# Substitutions in an antibody against a DUF7768 protein

The starting design is an antibody Fv that sits against a largely helical surface of a DUF7768 domain-containing protein from Bacillota. The target sequence may represent just one domain of that protein.

Target: MKLVYVCSPYKGDVEYNTSKAQGYCRFVCNQGDLPFAPHLHNTQFLDDSVKEEREDGKFLGLQMLSRSDELWAFGGKISEGMMTEIDAAKGLGIPIMFYSDRCERRGE

Starting design: VH: QVQLQESGPGLVKPSQTLSLTCSFSGFSLSRSGRPMGWIRQPSGKGLEWLAHISSDGDTYYNPSLKSRLTISKDTSKNQVSLKITSVTAADTAVYFCARPGRFRKAFASWGQGTLVTVSS VL: DIQMTQSTSSLSASVGDRVTITCRASQSVGKNLNWYQQKPGKAVKLLIYWRLIRLSGVPSRFSGSGSGTDYTLTISSLQQEDFATYFCQQNQSATLTFGQGTKLEIK

The two are predicted to dock like this:
């Protein structure tokens, strides 16, 4: 069982992006792995609309990334927040897997 | 948006006490869970952390200067103050107030700085 | 105390250059390493924290790396607005310490 960091958009259409992230986490479960989506977790107790708390949530998510086996990036367009996570995974030596918004494996 | 502004005397004579005040907006000390601190920079030199104070009133000091430093807060005025006793020319510097992030322990918000010159 | 050393006090470069600024710690600080930018008459800005994380709004041309006692800030393609003084800072110990700074000047 792998700990999978779920990397997907949040900022913008928050309701839609939250619903998609829940679906991505279910997909990871269906692969037999343990998902963690930072913005599904951190927004329970941090207000993403407050700049300092958004930065706090980013840092907490990256602490979890450092303990994860893989990062799975979902969707076609890579947001600024997603790029920060992808860059961190590269610096930490954590494998990165790309998926479409329909959970189809992609090259990059 | 957090904004920080230092206020100080400009000129202080040796052996006197230097008093600095940081005024801020965009958050309240009484409701903030984050510390406020002081950093200084002598001319042409690097940055030196001096002290910080938590929202709970706990104080933390640079050990090399601890005996001369007092940091305090006034929550009704949204201000944090620093006093340095027995100043010498070595205390001539630009003084910054700065706010560390909750978990990052890096100074994400800084004032513009205020120059203090210690001269007879 | 953990001492932070930036052995290069001044560095000349041209717009478009790849620039690397180094910082050495007297003992390992792991990921507890931050980078700041200072311009005359302006507030000091945090760029990189936790050795490798860009603060939100910092351009992607800035990156941090390092291990053991040696740390670097890299600017992949220098822009006009990047001419400034850069400081490293450690927060591994309770006593926070900064490097002496590296001034990046136009060539």
């Amino acid at each position: 069982m792998k700990l999978v960091y779920v990397c997907s958009p949040y900022k913008g259409d928050v309701e839609y992006n939250t619903s998609k992230a829940q679906g991505y986490c279910r997909f990871v479960c269906n692969q037999g792995d343990l998902p963690f989506a930072p913005h599904l977790h951190n927004t329970q107790f941090l207000d993403d609309s407050v700049k300092e708390e958004r930065e706090d949530g980013k840092f907490l998510g990256l602490q979890m990334l450092s303990r994860s086996d893989e990062l799975w990036a979902f969707g076609g367009k890579i947001s600024e927040g997603m790029m920060t996570e992808i860059d961190a995974a590269k610096g930490l030596g954590i494998p990165i897997m790309f998926y479409s918004d329909r959970c189809e494996r992609r090259g990059e | 948006q957090v904004q920080l502004q230092e206020s100080g005397p400009g000129l202080v004579k040796p052996s006197q006490t230097l008093s600095l005040t940081c005024s801020f907006s965009g958050f309240s000390l009484s409701r903030s869970g984050r510390p406020m601190g002081w950093i200084r920079q002598p001319s042409g030199k690097g940055l030196e952390w001096l002290a910080h104070i938590s929202s709970d009133g706990d104080t933390y000091y640079n050990p090399s200067l601890k005996s001369r430093l007092t940091i305090s807060k006034d929550t009704s005025k949204n201000q944090v103050s620093l006093k340095i006793t027995s100043v010498t020319a070595a205390d001539t510097a630009v003084y910054f107030c700065a706010r560390p992030g909750r978990f990052r322990k890096a100074f994400a918000s800084w004032g513009q700085g205020t120059l203090v010159t210690v001269s007879s | 105390d953990i001492q932070m050393t930036q052995s290069t006090s001044s560095l000349s470069a041209s717009v478009g250059d790849r620039v690397t600024i180094t910082c050495r710690a007297s003992q390992s600080v792991g990921k507890n390493l931050n980078w700041y930018q200072q311009k005359p008459g302006k507030a000091v800005k945090l760029l990189i924290y936790w050795r490798l994380i860009r603060l939100s709004g910092v351009p992607s041309r800035f990156s941090g790396s390092g291990s053991g006692t040696d740390y670097t800030l890299t600017i992949s393609s220098l822009q006009q607005e990047d001419f400034a003084t850069y400081f490293c800072q450690q927060n591994q110990s309770a006593t926070l310490t900064f490097g002496q700074g590296t001034k990046l000047e136009i060539k």

Numbering runs sequentially along each chain, without an antibody scheme. Antibody residues are marked heavy or light, and unmarked residues belong to the target.

Heavy R34, R99, R102 and R104 form salt bridges with an acidic patch made of the target's E52, E53 and D56, while heavy F103 rests on D56, F59 and L60. Light Y49 and the adjoining CDR-L2 loop cover the helix from E55 to Q63 and reach across to D87 and A88.

Every structure and every gain or loss in binding described here is a computed prediction, untested by experiment. Each variant is made from the working design, the best one so far, and compared with it.

## CDR-H3 and CDR-L2 around target F59

Problem 1. Heavy G101 has no steady target contact, while heavy R104 lies against E55 and F59 and forms a salt bridge with D56. How does heavy G101L + heavy R104S compare with the start?

Solution. It is superior by the score and becomes the working design. Heavy L101 rests on E52 and E55, and heavy S104 keeps only the F59 contact. Elsewhere, heavy R34 pairs with E53, light Y49 hydrogen-bonds to the E55 backbone, and light I53 meets F59. Leucine may fill unused space while serine relieves crowding, but their contributions cannot be separated.

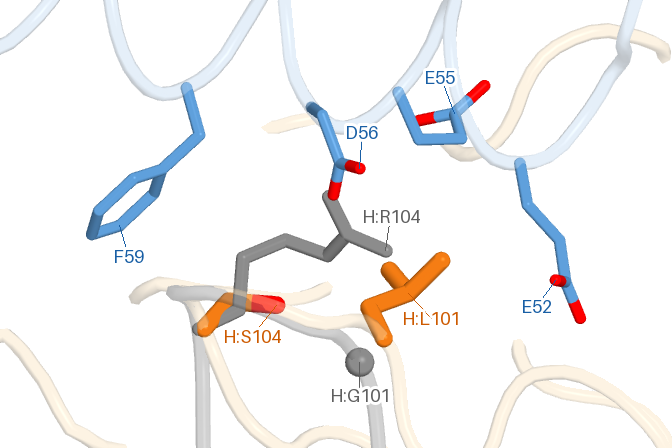
Heavy G101L + heavy R104S is shown with target E52, E55, D56 and F59, with old side chains gray, new ones orange and target residues blue. Each close-up shows one of several predicted models, with close polar atoms joined by dashes; the text counts only contacts that most of the models share.

Problem 2. Light I53 lies against F59 and L62, and light S56 hydrogen-bonds to E55 through its backbone and side chain. What follows from light I53K + light S56A?

Solution. The variant is far inferior by the score and is set aside. It cannot be placed reliably on the target, so its contacts are unknown. Plausibly, lysine brings a charge onto a hydrophobic patch while alanine removes a hydroxyl that E55 uses.

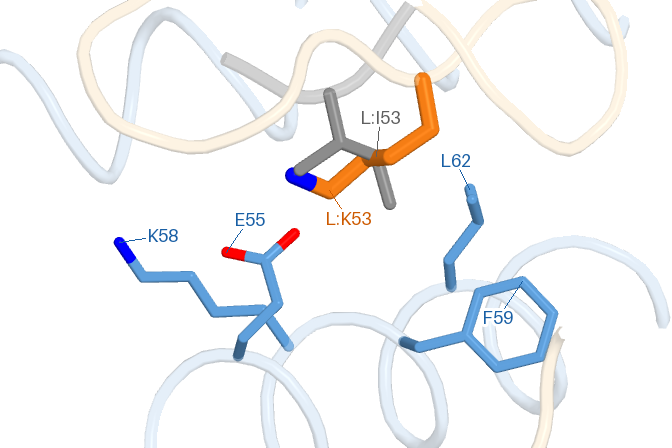
Light I53K is shown with target E55, K58, F59 and L62.

Problem 3. Light Y49, a framework residue, rests on E55 and F59 and hydrogen-bonds to the side chain and backbone of E55. Light R54 makes a backbone hydrogen bond to K58. How does light Y49F + light R54Y fare?

Solution. By the score it is far inferior, and the working design stands. No dependable binding geometry emerges. Phenylalanine lacks the hydroxyl that bonds to E55, a likely cost, although the new tyrosine at light 54 may contribute.

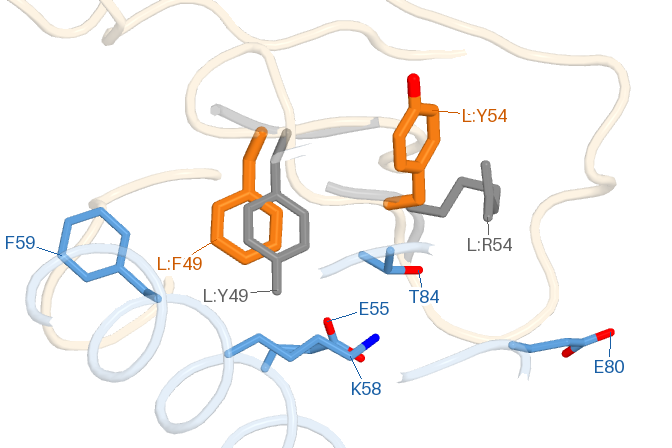
Light Y49F + light R54Y appears with target E55, K58, F59, E80 and T84.

Problem 4. Heavy F103 presses against D56, F59 and L60. What does heavy F103L do?

Solution. The variant is about level by the score and is not adopted. Leucine touches the same residues, while light R51 gains a hydrogen bond to the G91 backbone and light L52 reaches L92. Hydrophobic bulk seems to matter more here than an aromatic ring.

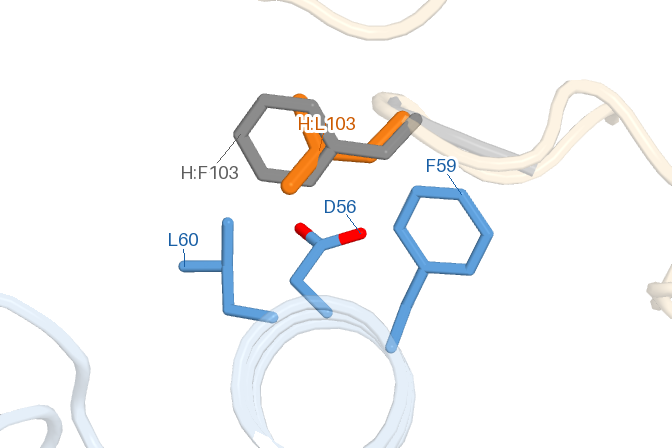
Heavy F103L is shown with target D56, F59 and L60.

Problem 5. Light R54 has a backbone hydrogen bond to K58. What is the effect of light R54T?

Solution. The two designs are roughly equivalent by the score, so arginine stays. Threonine preserves the bond to K58, presumably because a main-chain interaction depends little on the side chain.

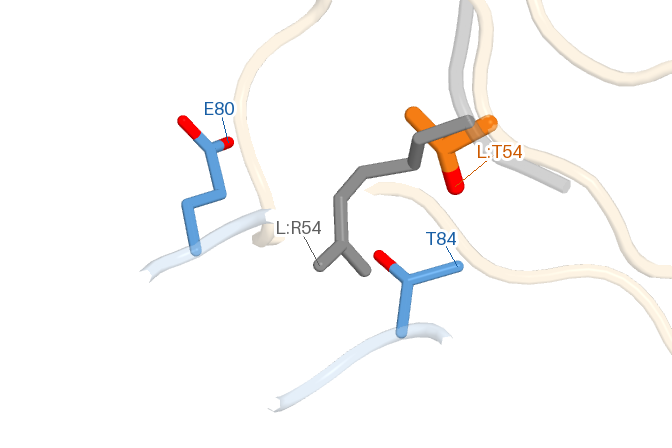
Light R54T appears with target E80 and T84.

Problem 6. Heavy R102 forms salt bridges with E53 and D56, and light L55 leans on E55. How does heavy R102S + light L55R compare?

Solution. This pair is inferior by the score and is dropped. Heavy S102 hydrogen-bonds to D56 through its backbone and side chain, and light R55 touches E55 without forming a salt bridge. Heavy Q1 also meets K51, and heavy S109 bonds to E52. These additions may be too little to replace charge pairing with the acidic patch.

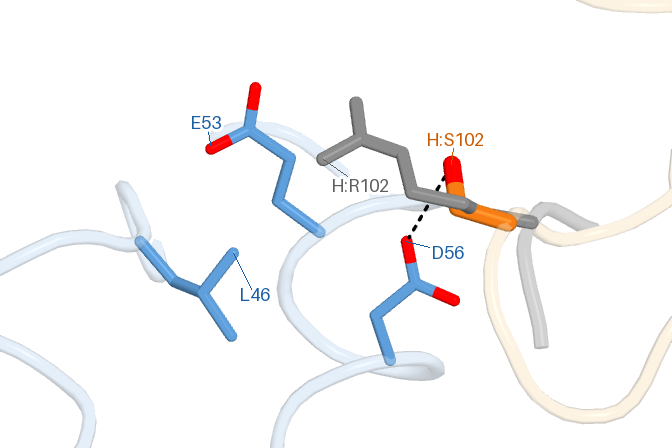
Heavy R102S is shown with target L46, E53 and D56.

Problem 7. Heavy S104 touches F59, as does light Y49, which also rests on and hydrogen-bonds to E55. What happens with heavy S104M + light Y49R?

Solution. The result is far inferior by the score, and neither substitution is kept. The modelled complex is too uncertain to supply contacts. Methionine may crowd F59, and flexible arginine may be a poor replacement for a flat ring, even beside a glutamate.

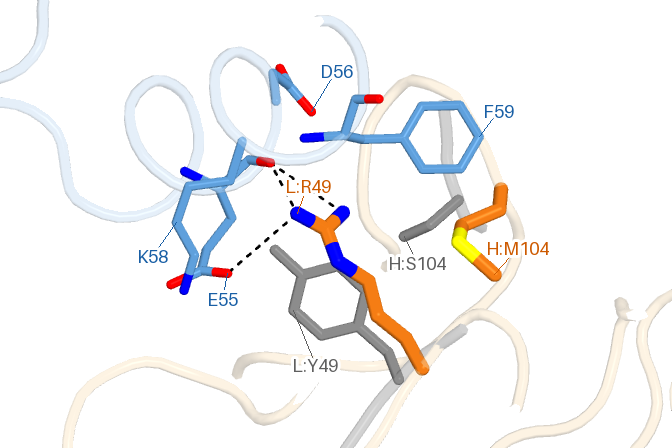
Heavy S104M + light Y49R appears with target E55, D56, K58 and F59.

Problem 8. Heavy S109 only grazes E52, while light Y49 engages E55 and F59. What about heavy S109R + light Y49R?

Solution. Far inferior by the score, this variant is also discarded. Again there is no reliable placement. Light Y49R is common to this variant and the last, which makes it the likelier cause, though it is never tested alone.

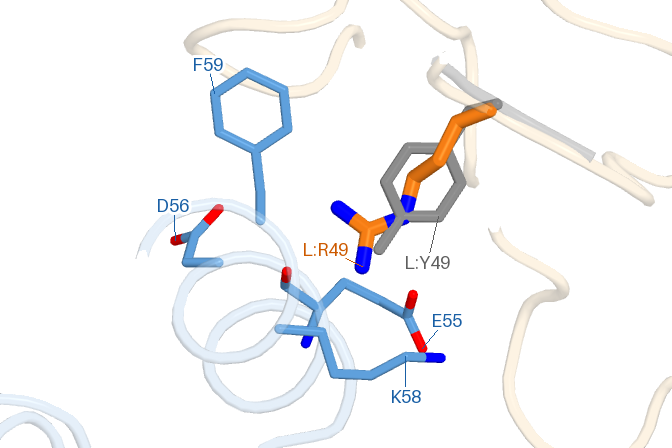
Light Y49R is shown with target E55, D56, K58 and F59, with the variant laid onto the earlier design's pose.

Problem 9. Light R54 still meets K58 through a backbone hydrogen bond. How does light R54L fare?

Solution. It is essentially tied by the score, leaving the working design unchanged. The bond to K58 survives, although light L52 loses touch with A88. As with threonine, the backbone appears to do the useful work.

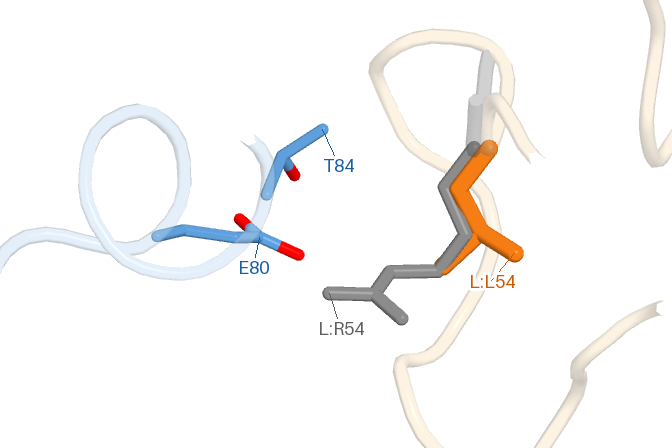
Light R54L appears with target E80 and T84.

## The acidic patch and the loops around it

Problem 10. Heavy R34 in CDR-H1 forms salt bridges with E52 and E53, while light T95 in CDR-L3 has no steady target contact. What does heavy R34V + light T95P do?

Solution. The variant is superior by the score, and both substitutions enter the working design. Neither new residue makes a lasting target contact. Heavy Q1 now touches K51 and heavy R102 lies against D56, while heavy L101 leaves E52. These contacts do not explain the gain; an effect on loop shape is one possibility.

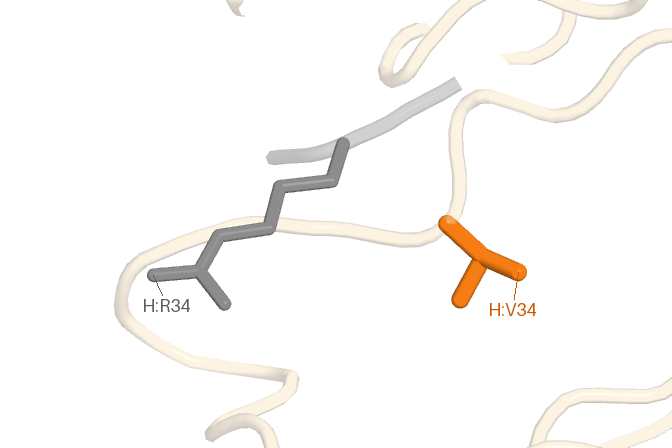
Heavy R34V is shown with the old binder laid onto the new pose and no target residue close enough to draw.

Problem 11. Heavy R102 now rests on D56 and forms a salt bridge with it, and light Y49 touches and hydrogen-bonds to E55. How does heavy R102H + light Y49H compare?

Solution. By the score it is inferior, so it is not carried forward. Heavy H102 only brushes D56, and light H49 scarcely reaches F59. Heavy Q1 loses K51, and a salt bridge from heavy R31 to E53 disappears. Histidine is shorter than either original residue and mostly neutral, which probably leaves these acids poorly partnered.

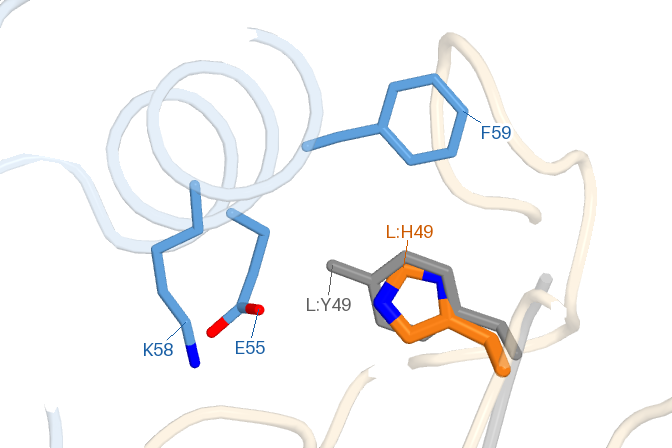
Light Y49H appears with target E55, K58 and F59.

## CDR-L2 and CDR-H1 on the flanks

Problem 12. Light I53 sits against F59 and L62. What is the effect of light I53A?

Solution. Alanine proves superior by the score and joins the working design. It makes only glancing contact with L62, but light Y49 now rests on F59, light W50 on L62 and light L52 on G91. Heavy Q1 loses K51. The smaller side chain probably lets its neighbours settle closer to the helices.

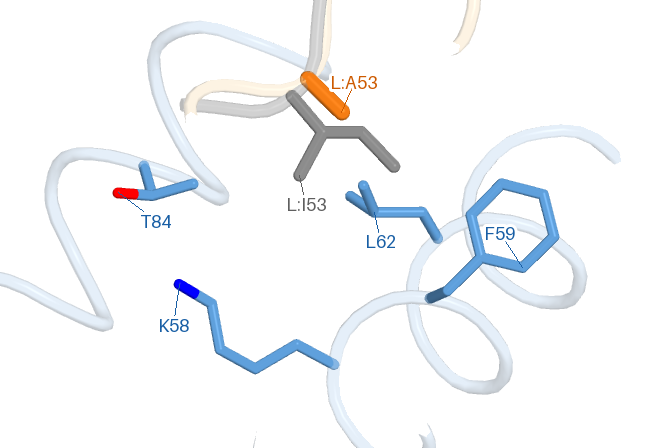
Light I53A is shown with target K58, F59, L62 and T84.

Problem 13. Heavy R31 forms a salt bridge with E53, and light L52 covers A88, G91 and L92. What follows from heavy R31N + light L52S?

Solution. The pair is far inferior by the score and is rejected. Neither new residue holds a steady target contact, and light R54 loses a salt bridge to D87 that is present in the working design. Heavy R102 picks up E53. Losing hydrophobic cover, losing charge pairs, or both could account for the drop.

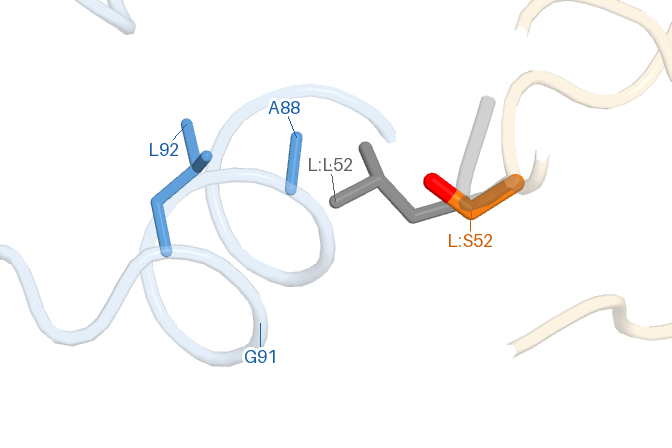
Light L52S appears with target A88, G91 and L92.

Problem 14. Heavy S32 just skims E52, and light L55 lies against E55. How does heavy S32F + light L55V fare?

Solution. It comes out inferior by the score, and the working design stands. Heavy F32 meets E53 and light G57 gains a backbone hydrogen bond to E80, but light V55 only grazes E55 and K58. Packing is also lost between light Y49 and E55 and between heavy R102 and D56. Valine may be too short, or the new ring may displace nearby contacts.

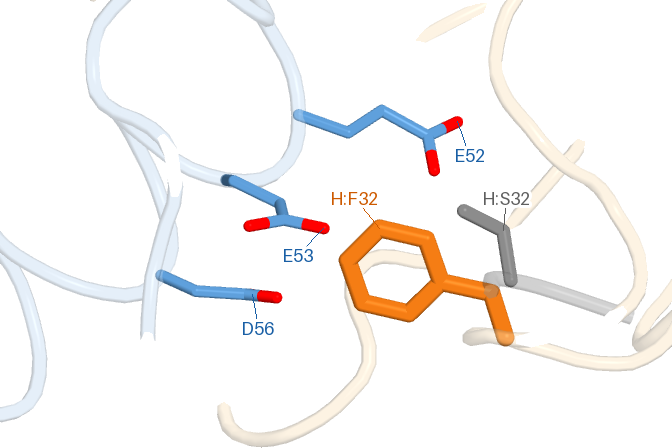
Heavy S32F is shown with target E52, E53 and D56.

## The helix face from target E55 to L62

Problem 15. Heavy F103 contacts D56, F59 and L60, and heavy S104 contacts F59. What happens with heavy F103L + heavy S104T?

Solution. The combination is inferior by the score and is not kept. Both positions retain their partners, but light Y49 loses its hydrogen bond and packing with E55. Heavy F103L alone makes little difference in an earlier working design, so threonine's extra methyl group is the likelier disturbance.

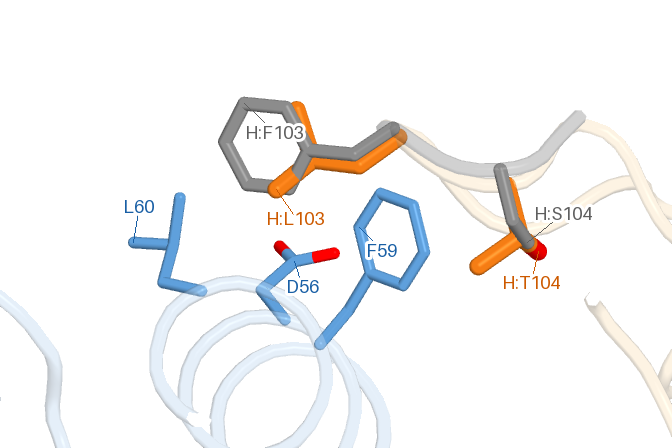
Heavy F103L + heavy S104T appears with target D56, F59 and L60.

Problem 16. Light Y49 hydrogen-bonds to E55 and rests on E55 and F59, while light S56 hydrogen-bonds to E55 and K58. How does light Y49W + light S56T compare?

Solution. By the score this variant is far inferior, and it is set aside. Light T56 keeps the serine's bonds. Light W49 still hydrogen-bonds to E55 but now lies against K58, F59 and L62. The contacts do not explain so large a loss, though the bigger ring may fit with strain.

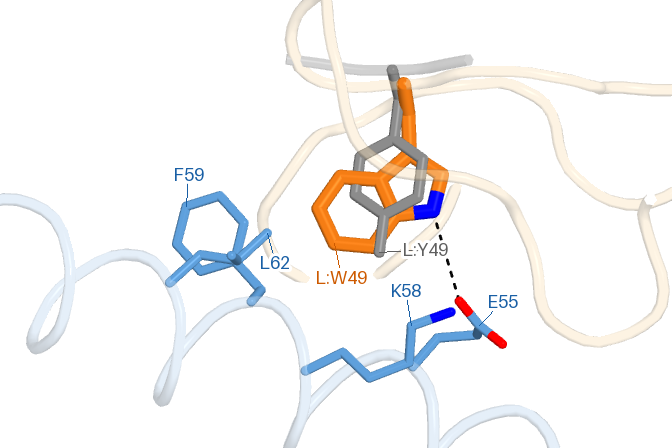
Light Y49W is shown with target E55, K58, F59 and L62.

Problem 17. Heavy F103 lies across D56, F59 and L60. What does heavy F103K do?

Solution. Lysine is far inferior by the score, so phenylalanine stays. Heavy K103 touches D56 and F59 but misses L60 and forms no salt bridge, and heavy V2 loses contact with E52. Since leucine is tolerated here, the likely cost is placing a charge against a hydrophobic surface.

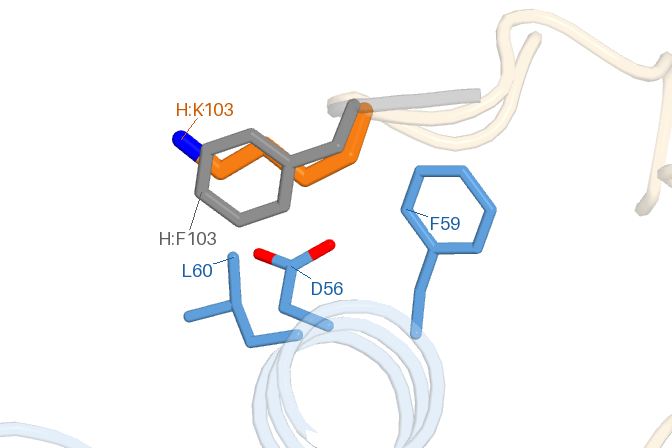
Heavy F103K appears with target D56, F59 and L60.

## The whole interface

The best design overall is the variant from Problem 12, carrying heavy R34V + heavy G101L + heavy R104S + light I53A + light T95P. It is far superior to the start by the score, and its interface is predicted with confidence.

Final design: VH: QVQLQESGPGLVKPSQTLSLTCSFSGFSLSRSGVPMGWIRQPSGKGLEWLAHISSDGDTYYNPSLKSRLTISKDTSKNQVSLKITSVTAADTAVYFCARPLRFSKAFASWGQGTLVTVSS VL: DIQMTQSTSSLSASVGDRVTITCRASQSVGKNLNWYQQKPGKAVKLLIYWRLARLSGVPSRFSGSGSGTDYTLTISSLQQEDFATYFCQQNQSAPLTFGQGTKLEIK

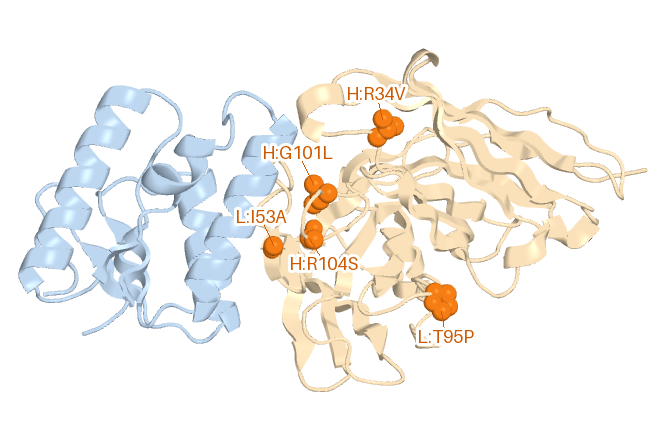
The final complex is shown with the target pale blue, the binder pale orange and side chains that differ from the start as orange spheres.

The predictions favor hydrophobic cover over the target's F59, L60 and L62, supplied by heavy F103 and light W50, with light L52 covering A88, G91 and L92. Beside these large residues they favor small ones: alanine at light 53 and, less directly, serine at heavy 104.

Around E55, the preferred arrangement has hydrogen bonds from light Y49 and light S56, with leucines at heavy 101 and light 55. Every variant replacing light Y49 is inferior by the score, though each carries a second substitution. The acidic patch appears to suit well-placed arginines, with heavy R99 at E52, heavy R31 at E53 and heavy R102 at D56. Not every arginine seems necessary, since heavy R34 and heavy R104 are both gone and light 54 tolerates threonine or leucine in an earlier working design.

The predictions argue against putting charge on the hydrophobic patch, enlarging heavy 104 or light 53, replacing light Y49, shortening the leucines at light 52 and light 55, or removing the arginines at heavy 31 and heavy 102.